# A nanobody against a lipocalin-like protein

A leucine stands out from one strand of the target, a water-avoiding side chain in a site rich in charged and polar groups. The target is a lipocalin-like domain-containing protein from Flavobacteriaceae, and the binder is a 112-residue nanobody. All structures and binding effects here are predicted by computation, and none comes from experiment.

Target sequence: MNKKILFFLFGIVLLGCAKNNPEEQLEHLTGYWEIDRVEITEDSVINYKVNATVDYIEFDGEEGFRKKVKPQFDGSYKTSEDIEEISAQIENDSLRLHYKTPFDEWTETVISAEEDKFSVLNRDGKIYHYTKFTSLLDENEEEK

Starting nanobody: EVQLVESGGGLVQAGGSLRLSCVASGIDISNNIMAWYRQPPGNERDWVATIINGVPYYADSVKGRFTVSRDNAKNTLYLQMNSLEPEDTATYYCWDYDNKIWGQGTLVTVSS

Predicted starting complex, target first:
Amino acid sequence: MNKKILFFLFGIVLLGCAKNNPEEQLEHLTGYWEIDRVEITEDSVINYKVNATVDYIEFDGEEGFRKKVKPQFDGSYKTSEDIEEISAQIENDSLRLHYKTPFDEWTETVISAEEDKFSVLNRDGKIYHYTKFTSLLDENEEEK
Amino acid sequence: EVQLVESGGGLVQAGGSLRLSCVASGIDISNNIMAWYRQPPGNERDWVATIINGVPYYADSVKGRFTVSRDNAKNTLYLQMNSLEPEDTATYYCWDYDNKIWGQGTLVTVSS
Repeated sequence: MNKKILFFLFGIVLLGCAKNNPEEQLEHLTGYWEIDRVEITEDSVINYKVNATVDYIEFDGEEGFRKKVKPQFDGSYKTSEDIEEISAQIENDSLRLHYKTPFDEWTETVISAEEDKFSVLNRDGKIYHYTKFTSLLDENEEEK
Repeated sequence: EVQLVESGGGLVQAGGSLRLSCVASGIDISNNIMAWYRQPPGNERDWVATIINGVPYYADSVKGRFTVSRDNAKNTLYLQMNSLEPEDTATYYCWDYDNKIWGQGTLVTVSS
């Protein structure tokens, strides 16, 4: 009378090959982002310390947009009508972002994307590194 | 010993074609971001093309004329150059972004 099958709660976490995961990359892209640096070659990097504008990226499924916003002291964002439409595609194990405006189209390839940073190869051959933007007002609204 | 060795450069008449090769030793480049750059005489090194996971990107000056590709079985990056112009004269370099390694270059001279 042996039984006490108490908990077979082995979550079957059989995540097979942990490869570059474009689907996971896409899940991280929605948010407010500021440029950290632009990498041209190993010895030619442009660093950014203070940014007057921030990129807002939003995806609903594979369709989204990017626009420039200016953070305000009251925690709001001032924005423009200039919106870049984005279509996300996964091809050859890479997440591609196809941008479209009335005047131009281009593609960027995501190199990495995590909760607080991402990087892309742009059509100019440079690698753009972004970090998550956090408003100062959000920090000041903490509990006491 | 990790190195990248370019070959296939030479003298060619305008309108001609060349294929450059970049053979990697001591590393496997099949999953790396690989690029071609060129340095015209007396000028800075300019970006030509990049390949990520089999997808190419090109500088505007070479689009439609140059093709970057990779043969993983040979651990080799290629640059097919068609419709060459005198302005394409340069030393061409292979670059491995992941390992931060340059090749030594191969000279291409396009005569009018």

Numbering runs sequentially along each chain and follows no antibody scheme. The leucine is target Leu121, which meets the nanobody's CDR2 loop. Each variant is built on the best design so far and compared with it.

## The CDR loops and the target's strands

What does Ile52Asp + Tyr97Arg do? Binder Ile52 rests on target Thr109 and Leu121, while binder Tyr97 hydrogen-bonds to target Glu39 and touches Ile127. The result is a large predicted loss, with no reliable binding arrangement. Burying aspartate's charge against leucine may be costly, but the mutations cannot be separated.

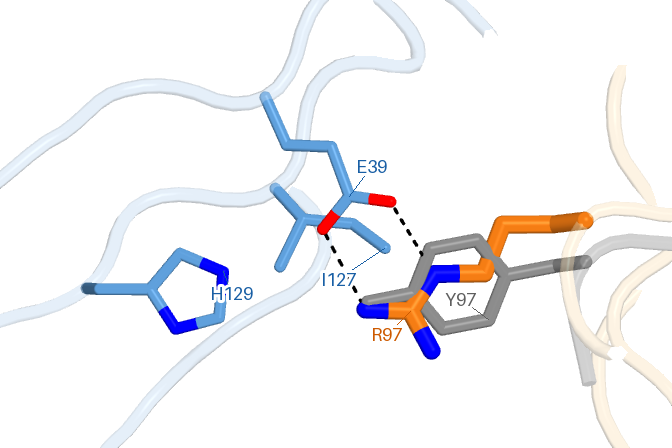
Tyr97Arg near target Glu39, Ile127 and His129, with the old side chain gray, the new one orange and target residues blue. Here and below, any dashes link polar atoms that lie close in one sampled model; the description keeps to bonds found in a majority of the models.

How does Ile33Leu + Ile52Trp fare? Binder Ile33, in CDR1, leans on target Ile111, and binder Ile52 covers target Thr109 and Leu121. The pair is expected to reduce affinity sharply, and the complex cannot be placed with confidence. Tryptophan may be too bulky, though the leucine could also contribute.

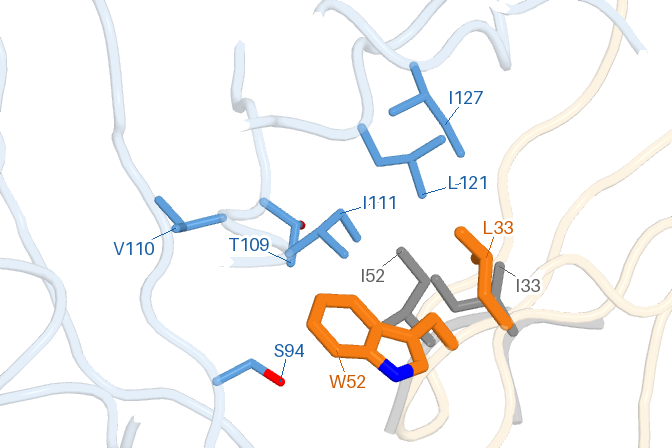
Ile33Leu + Ile52Trp near target Thr109, Ile111 and Leu121.

What about Asn53Ser + Tyr57Arg? Binder Asn53 hydrogen-bonds to target Ser94, and binder Tyr57 lies on target Thr109 and Leu121, hydrogen-bonding to the threonine. This variant is far inferior by the score. No dependable pose emerges, perhaps because the arginine comes close to the like charges of target Arg96 and Arg123.

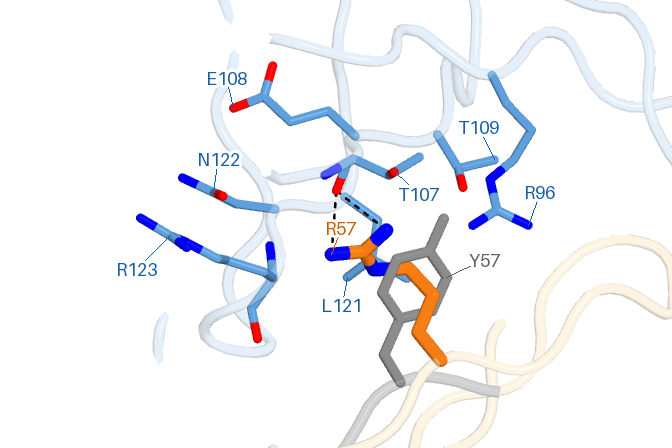
Tyr57Arg near target Arg96, Thr109, Leu121 and Arg123.

What follows from Asn53Gln, which lengthens the binder side chain bonded to target Ser94? Predicted binding is about the same, and the asparagine stays. Glutamine finds no lasting partner and the nanobody shifts: binder Ile33 moves from target Ile111 to Ile127, and binder Tyr37 loses its bond to the backbone of target Ile40. New packing, including binder Trp47 on target Leu121, may offset the losses.

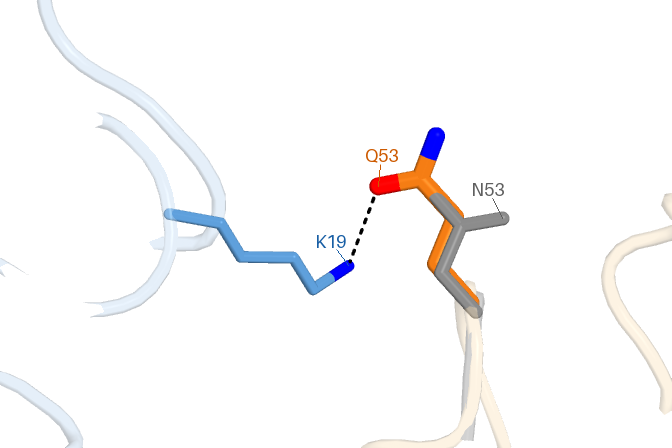
Asn53Gln with target Lys19, the old binder overlaid on the new pose.

What does Lys100Tyr do in CDR3, where the binder's lysine forms a salt bridge with target Glu39? It is predicted to diminish binding greatly, leaving no trustworthy pose. Target Glu39 and Glu42 make this edge acidic, so it probably suits a positive charge better than a neutral ring.

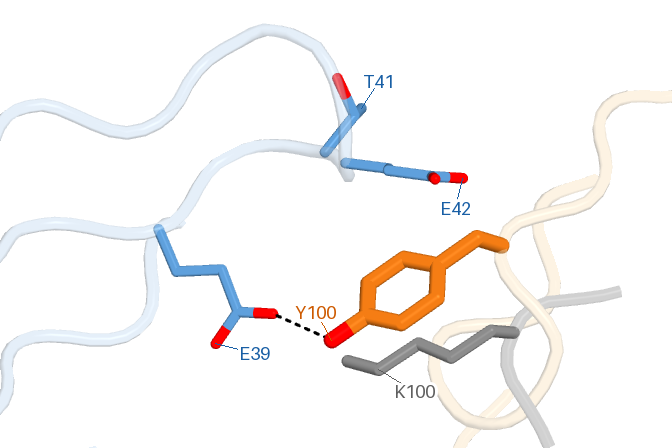
Lys100Tyr near target Glu39, Thr41 and Glu42.

## CDR2 around target Leu121

What happens with Thr50Tyr + Ile52Leu? Both original binder residues touch target Leu121, and the isoleucine also reaches target Thr109. A large predicted loss follows, with the nanobody's placement uncertain. A tyrosine ring may not fit the space threonine occupies, though this pair alone cannot show that.

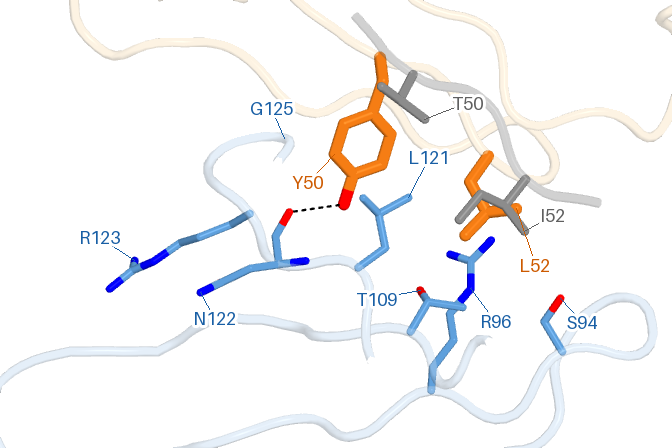
Thr50Tyr + Ile52Leu near target Thr109, Leu121 and Arg123.

And Val55Leu + Tyr57Arg? Binder Val55 sits against target Arg96, and binder Tyr57 against target Thr109 and Leu121. Affinity is expected to fall steeply, again without a convincing pose. Tyr57Arg is shared with an earlier failed pair, which casts suspicion on it without isolating it.

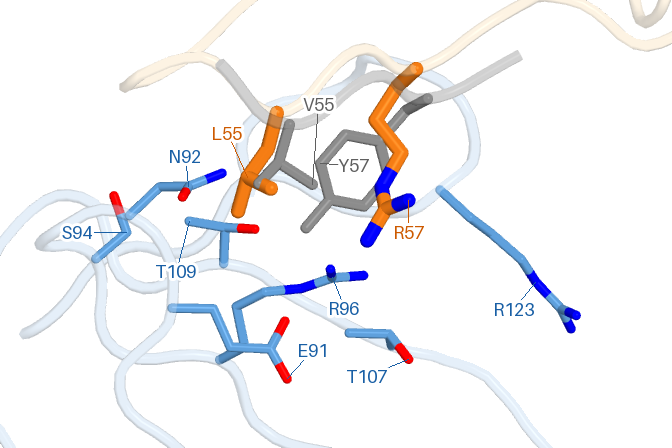
Val55Leu + Tyr57Arg near target Arg96, Thr109 and Arg123.

What does Ile52Leu do alone, reshaping the binder side chain on target Thr109 and Leu121? It gives a predicted gain and is carried forward. Leucine keeps the Thr109 contact but leaves Leu121, while binder Tyr57 now hydrogen-bonds to target Thr107 and lies along it and Glu108. Moving the side chain's branch point may let the loop settle better. This also points to Thr50Tyr as the trouble in the earlier pair.

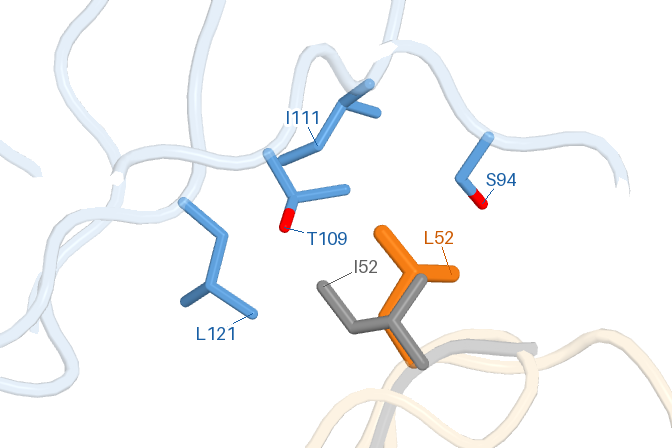
Ile52Leu near target Ser94, Thr109, Ile111 and Leu121.

How does Tyr57Val compare? The binder's tyrosine now hydrogen-bonds to target Thr107 and Thr109 and also touches Glu108, Leu121 and Arg123. The variant is inferior by the score, so tyrosine remains. Valine reaches only target Arg123, and giving up the ring's broad contact is the likely cost.

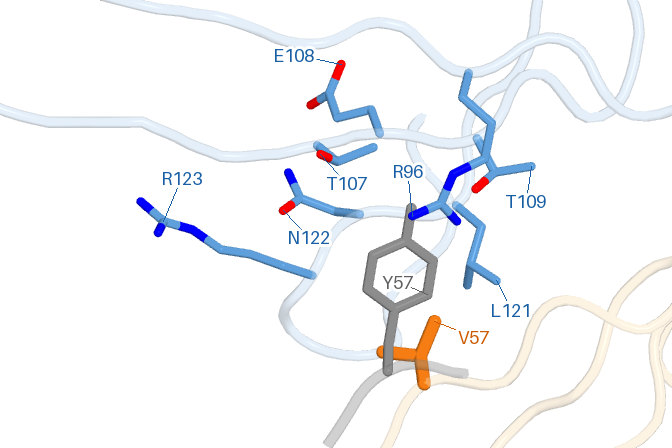
Tyr57Val near target Thr107, Thr109, Leu121 and Arg123.

## CDR3 and the middle of CDR2

What comes of Pro56Lys + Tyr97Trp? Binder Pro56 has no consistent target contact, while binder Tyr97 now bonds to the backbones of target Ile40 and Gly125 and touches Ile127. The pair is predicted to boost binding, and both mutations are kept. Tryptophan spreads over target Glu39, Ile40, Thr41 and Ile127, whereas the lysine finds no steady partner. Binder Asn53 gains a bond to the backbone of target Asn92, and binder Tyr57 loses its hold on target Glu108 and the Thr109 backbone. The larger ring is a plausible cause, but removing proline could also change the loop.

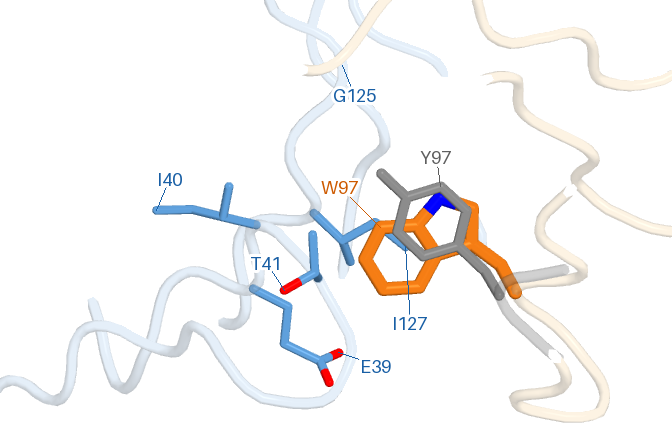
Tyr97Trp near target Glu39, Ile40, Thr41, Gly125 and Ile127.

What does Tyr57Val do in this background? The binder's tyrosine still hydrogen-bonds to target Thr107 and Thr109 and touches Leu121 and Arg123. This time the mutation is expected to enhance affinity, and it joins the best design so far. Valine again touches only target Arg123, but binder Trp47 now meets that arginine too, and binder Asn53 trades its bond with target Asn92 for packing against Asp93. The contacts do not fully explain the reversal; perhaps the loop, without its proline, accommodates valine better.

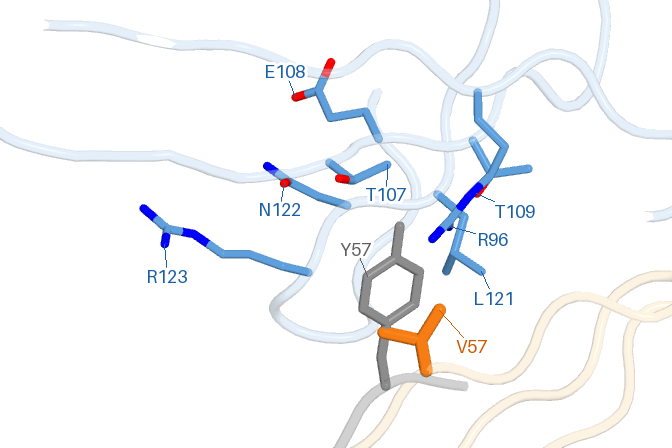
Tyr57Val near target Thr109, Leu121 and Arg123.

How does Val57Thr fare, putting a hydroxyl in place of a methyl on the binder side chain against target Arg123? It brings a predicted loss. Threonine only grazes target Arg96 and Leu121. Since the shapes are similar, the small residue here may need to be nonpolar to lie against the arginine's carbon chain.

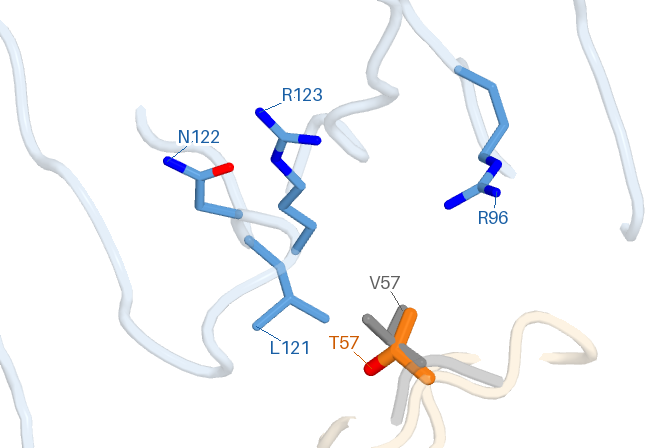
Val57Thr near target Arg96, Leu121 and Arg123.

## CDR1 and CDR2 side by side

What is the effect of Ile33Thr + Val55Ile, at the binder residues touching target Ile111 and Arg96 respectively? The pair is predicted to diminish binding. Threonine makes no stable contact, and binder Asn53 stops packing against target Asp93, although the new isoleucine reaches target Glu91 as well as Arg96. Losing the hydrophobic contact with Ile111 may outweigh that addition, but neither mutation is tested alone.

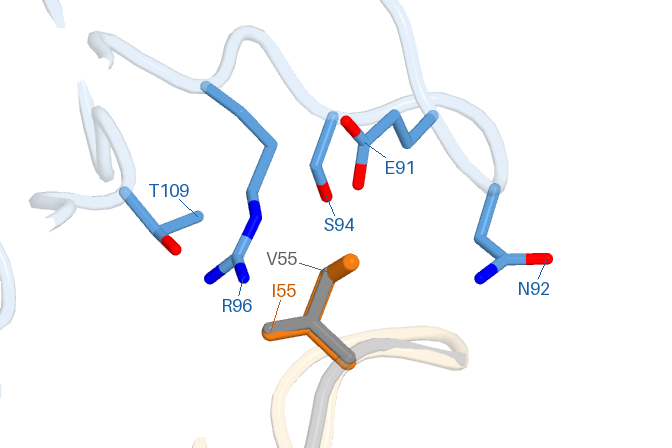
Val55Ile near target Glu91, Ser94 and Arg96.

What happens when Leu52Ala shortens the binder side chain on target Thr109? Affinity is expected to drop markedly. Alanine just brushes target Ile111, and the nanobody moves. Binder Ile33 slides from target Ile111 to Ile127, and binder Tyr37 and Asn53 lose their bonds to the backbones of target Ile40 and Asp93, despite new contacts with target Leu121 and Arg96. Leucine's bulk seems to help hold the pose.

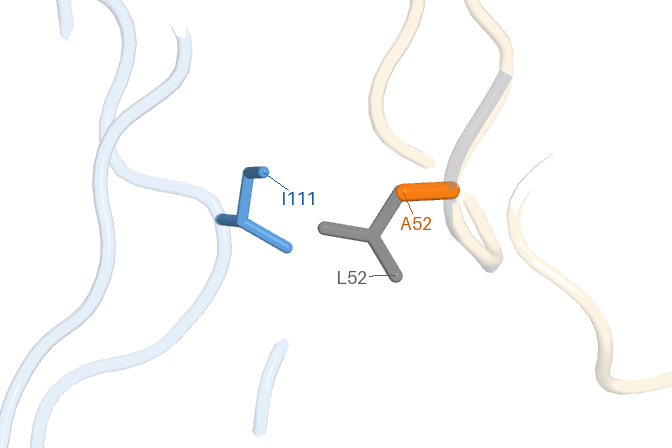
Leu52Ala with target Ile111, the old binder overlaid on the new pose.

And Leu52Glu, at the same contact with target Thr109? This variant is far inferior by the score, with no credible pose. Glutamate has comparable size but brings a charge beside target Ile111 and Leu121. Taken together, the variants suggest that binder position 52 needs both moderate bulk and hydrophobicity.

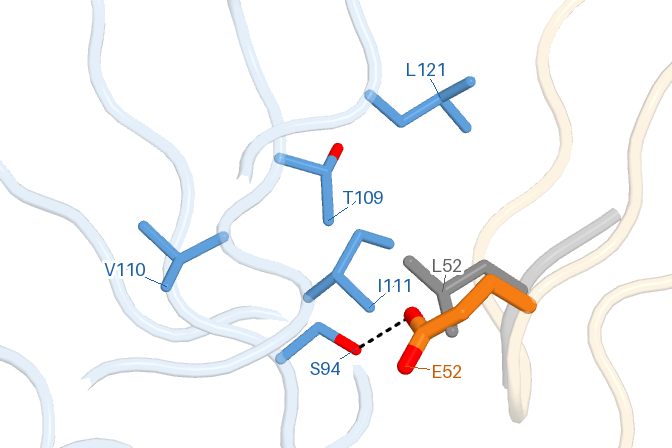
Leu52Glu near target Thr109, Ile111 and Leu121.

Does Asn31Asp matter, at a binder residue with no regular target contact? Predicted affinity is essentially unchanged, and the mutation is not kept. Aspartate also stays clear of the target, which probably explains the indifference.

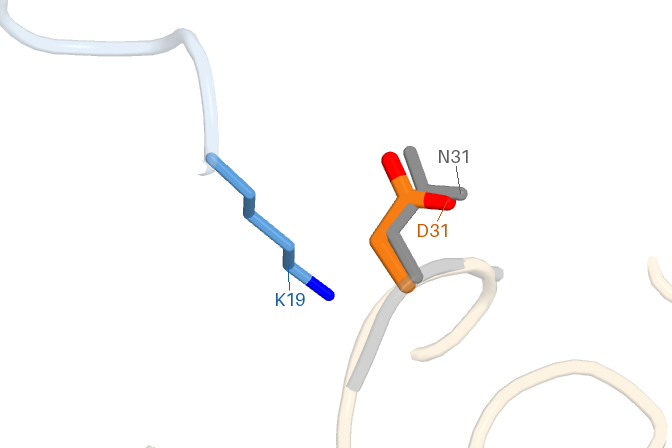
Asn31Asp with target Lys19.

What does Val57Asp do to the binder position resting on target Arg123? It is expected to reduce affinity. Aspartate forms a salt bridge with target Arg96, but the Arg123 contact disappears, as do binder Tyr37's bond to target Ile40 and binder Asn53's packing on target Asp93. The charge pair apparently does not repay those losses.

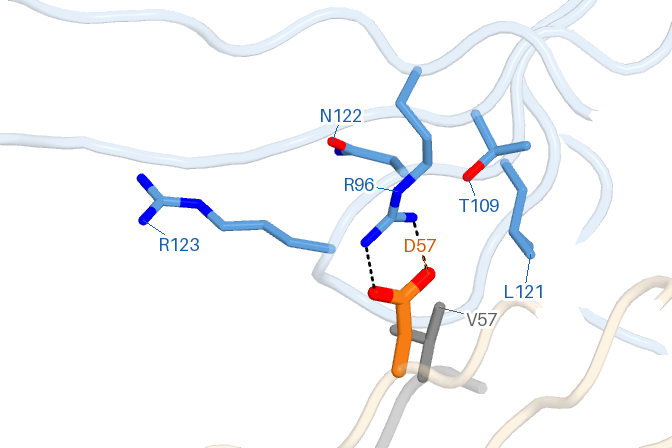
Val57Asp near target Arg96, Leu121 and Arg123.

## What this target wants

The best design overall carries Ile52Leu + Pro56Lys + Tyr57Val + Tyr97Trp. It is far superior to the start by the score, and its interface is predicted with confidence.

Final nanobody: EVQLVESGGGLVQAGGSLRLSCVASGIDISNNIMAWYRQPPGNERDWVATILNGVKVYADSVKGRFTVSRDNAKNTLYLQMNSLEPEDTATYYCWDWDNKIWGQGTLVTVSS

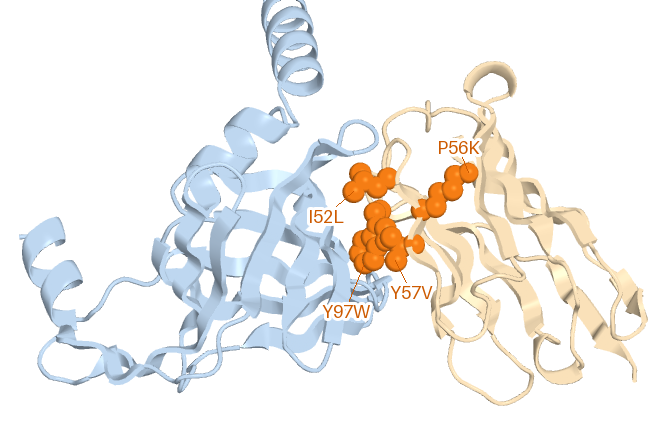
The whole final complex, with the target pale blue, the binder pale orange and side chains that differ from the start as orange spheres.

In CDR2, the predictions favor a medium hydrophobic residue at binder position 52, with leucine on target Thr109 the best tried. They favor keeping binder Thr50 small beside target Leu121, Asn53 bonded to target Asp93 and Ser94, and Val55 against target Arg96. Valine suits binder position 57 against target Arg123, but only once Lys56 and Trp97 are present.

Elsewhere, they favor hydrophobic binder Ile33 on target Ile111, a broad aromatic ring at binder position 97 across target Glu39 to Thr41 and Ile127, and positive binder Lys100 facing target Glu39. Binder Tyr37, Trp47, Trp95 and Trp102 supply further aromatic contacts, although no variant tests them.

The predictions disfavor a tiny or acidic side chain at binder position 52, threonine or aspartate in place of Val57, and tyrosine in place of Lys100. On the weaker evidence of paired mutations, they also disfavor large rings at binder positions 50 and 52 and arginine at 57.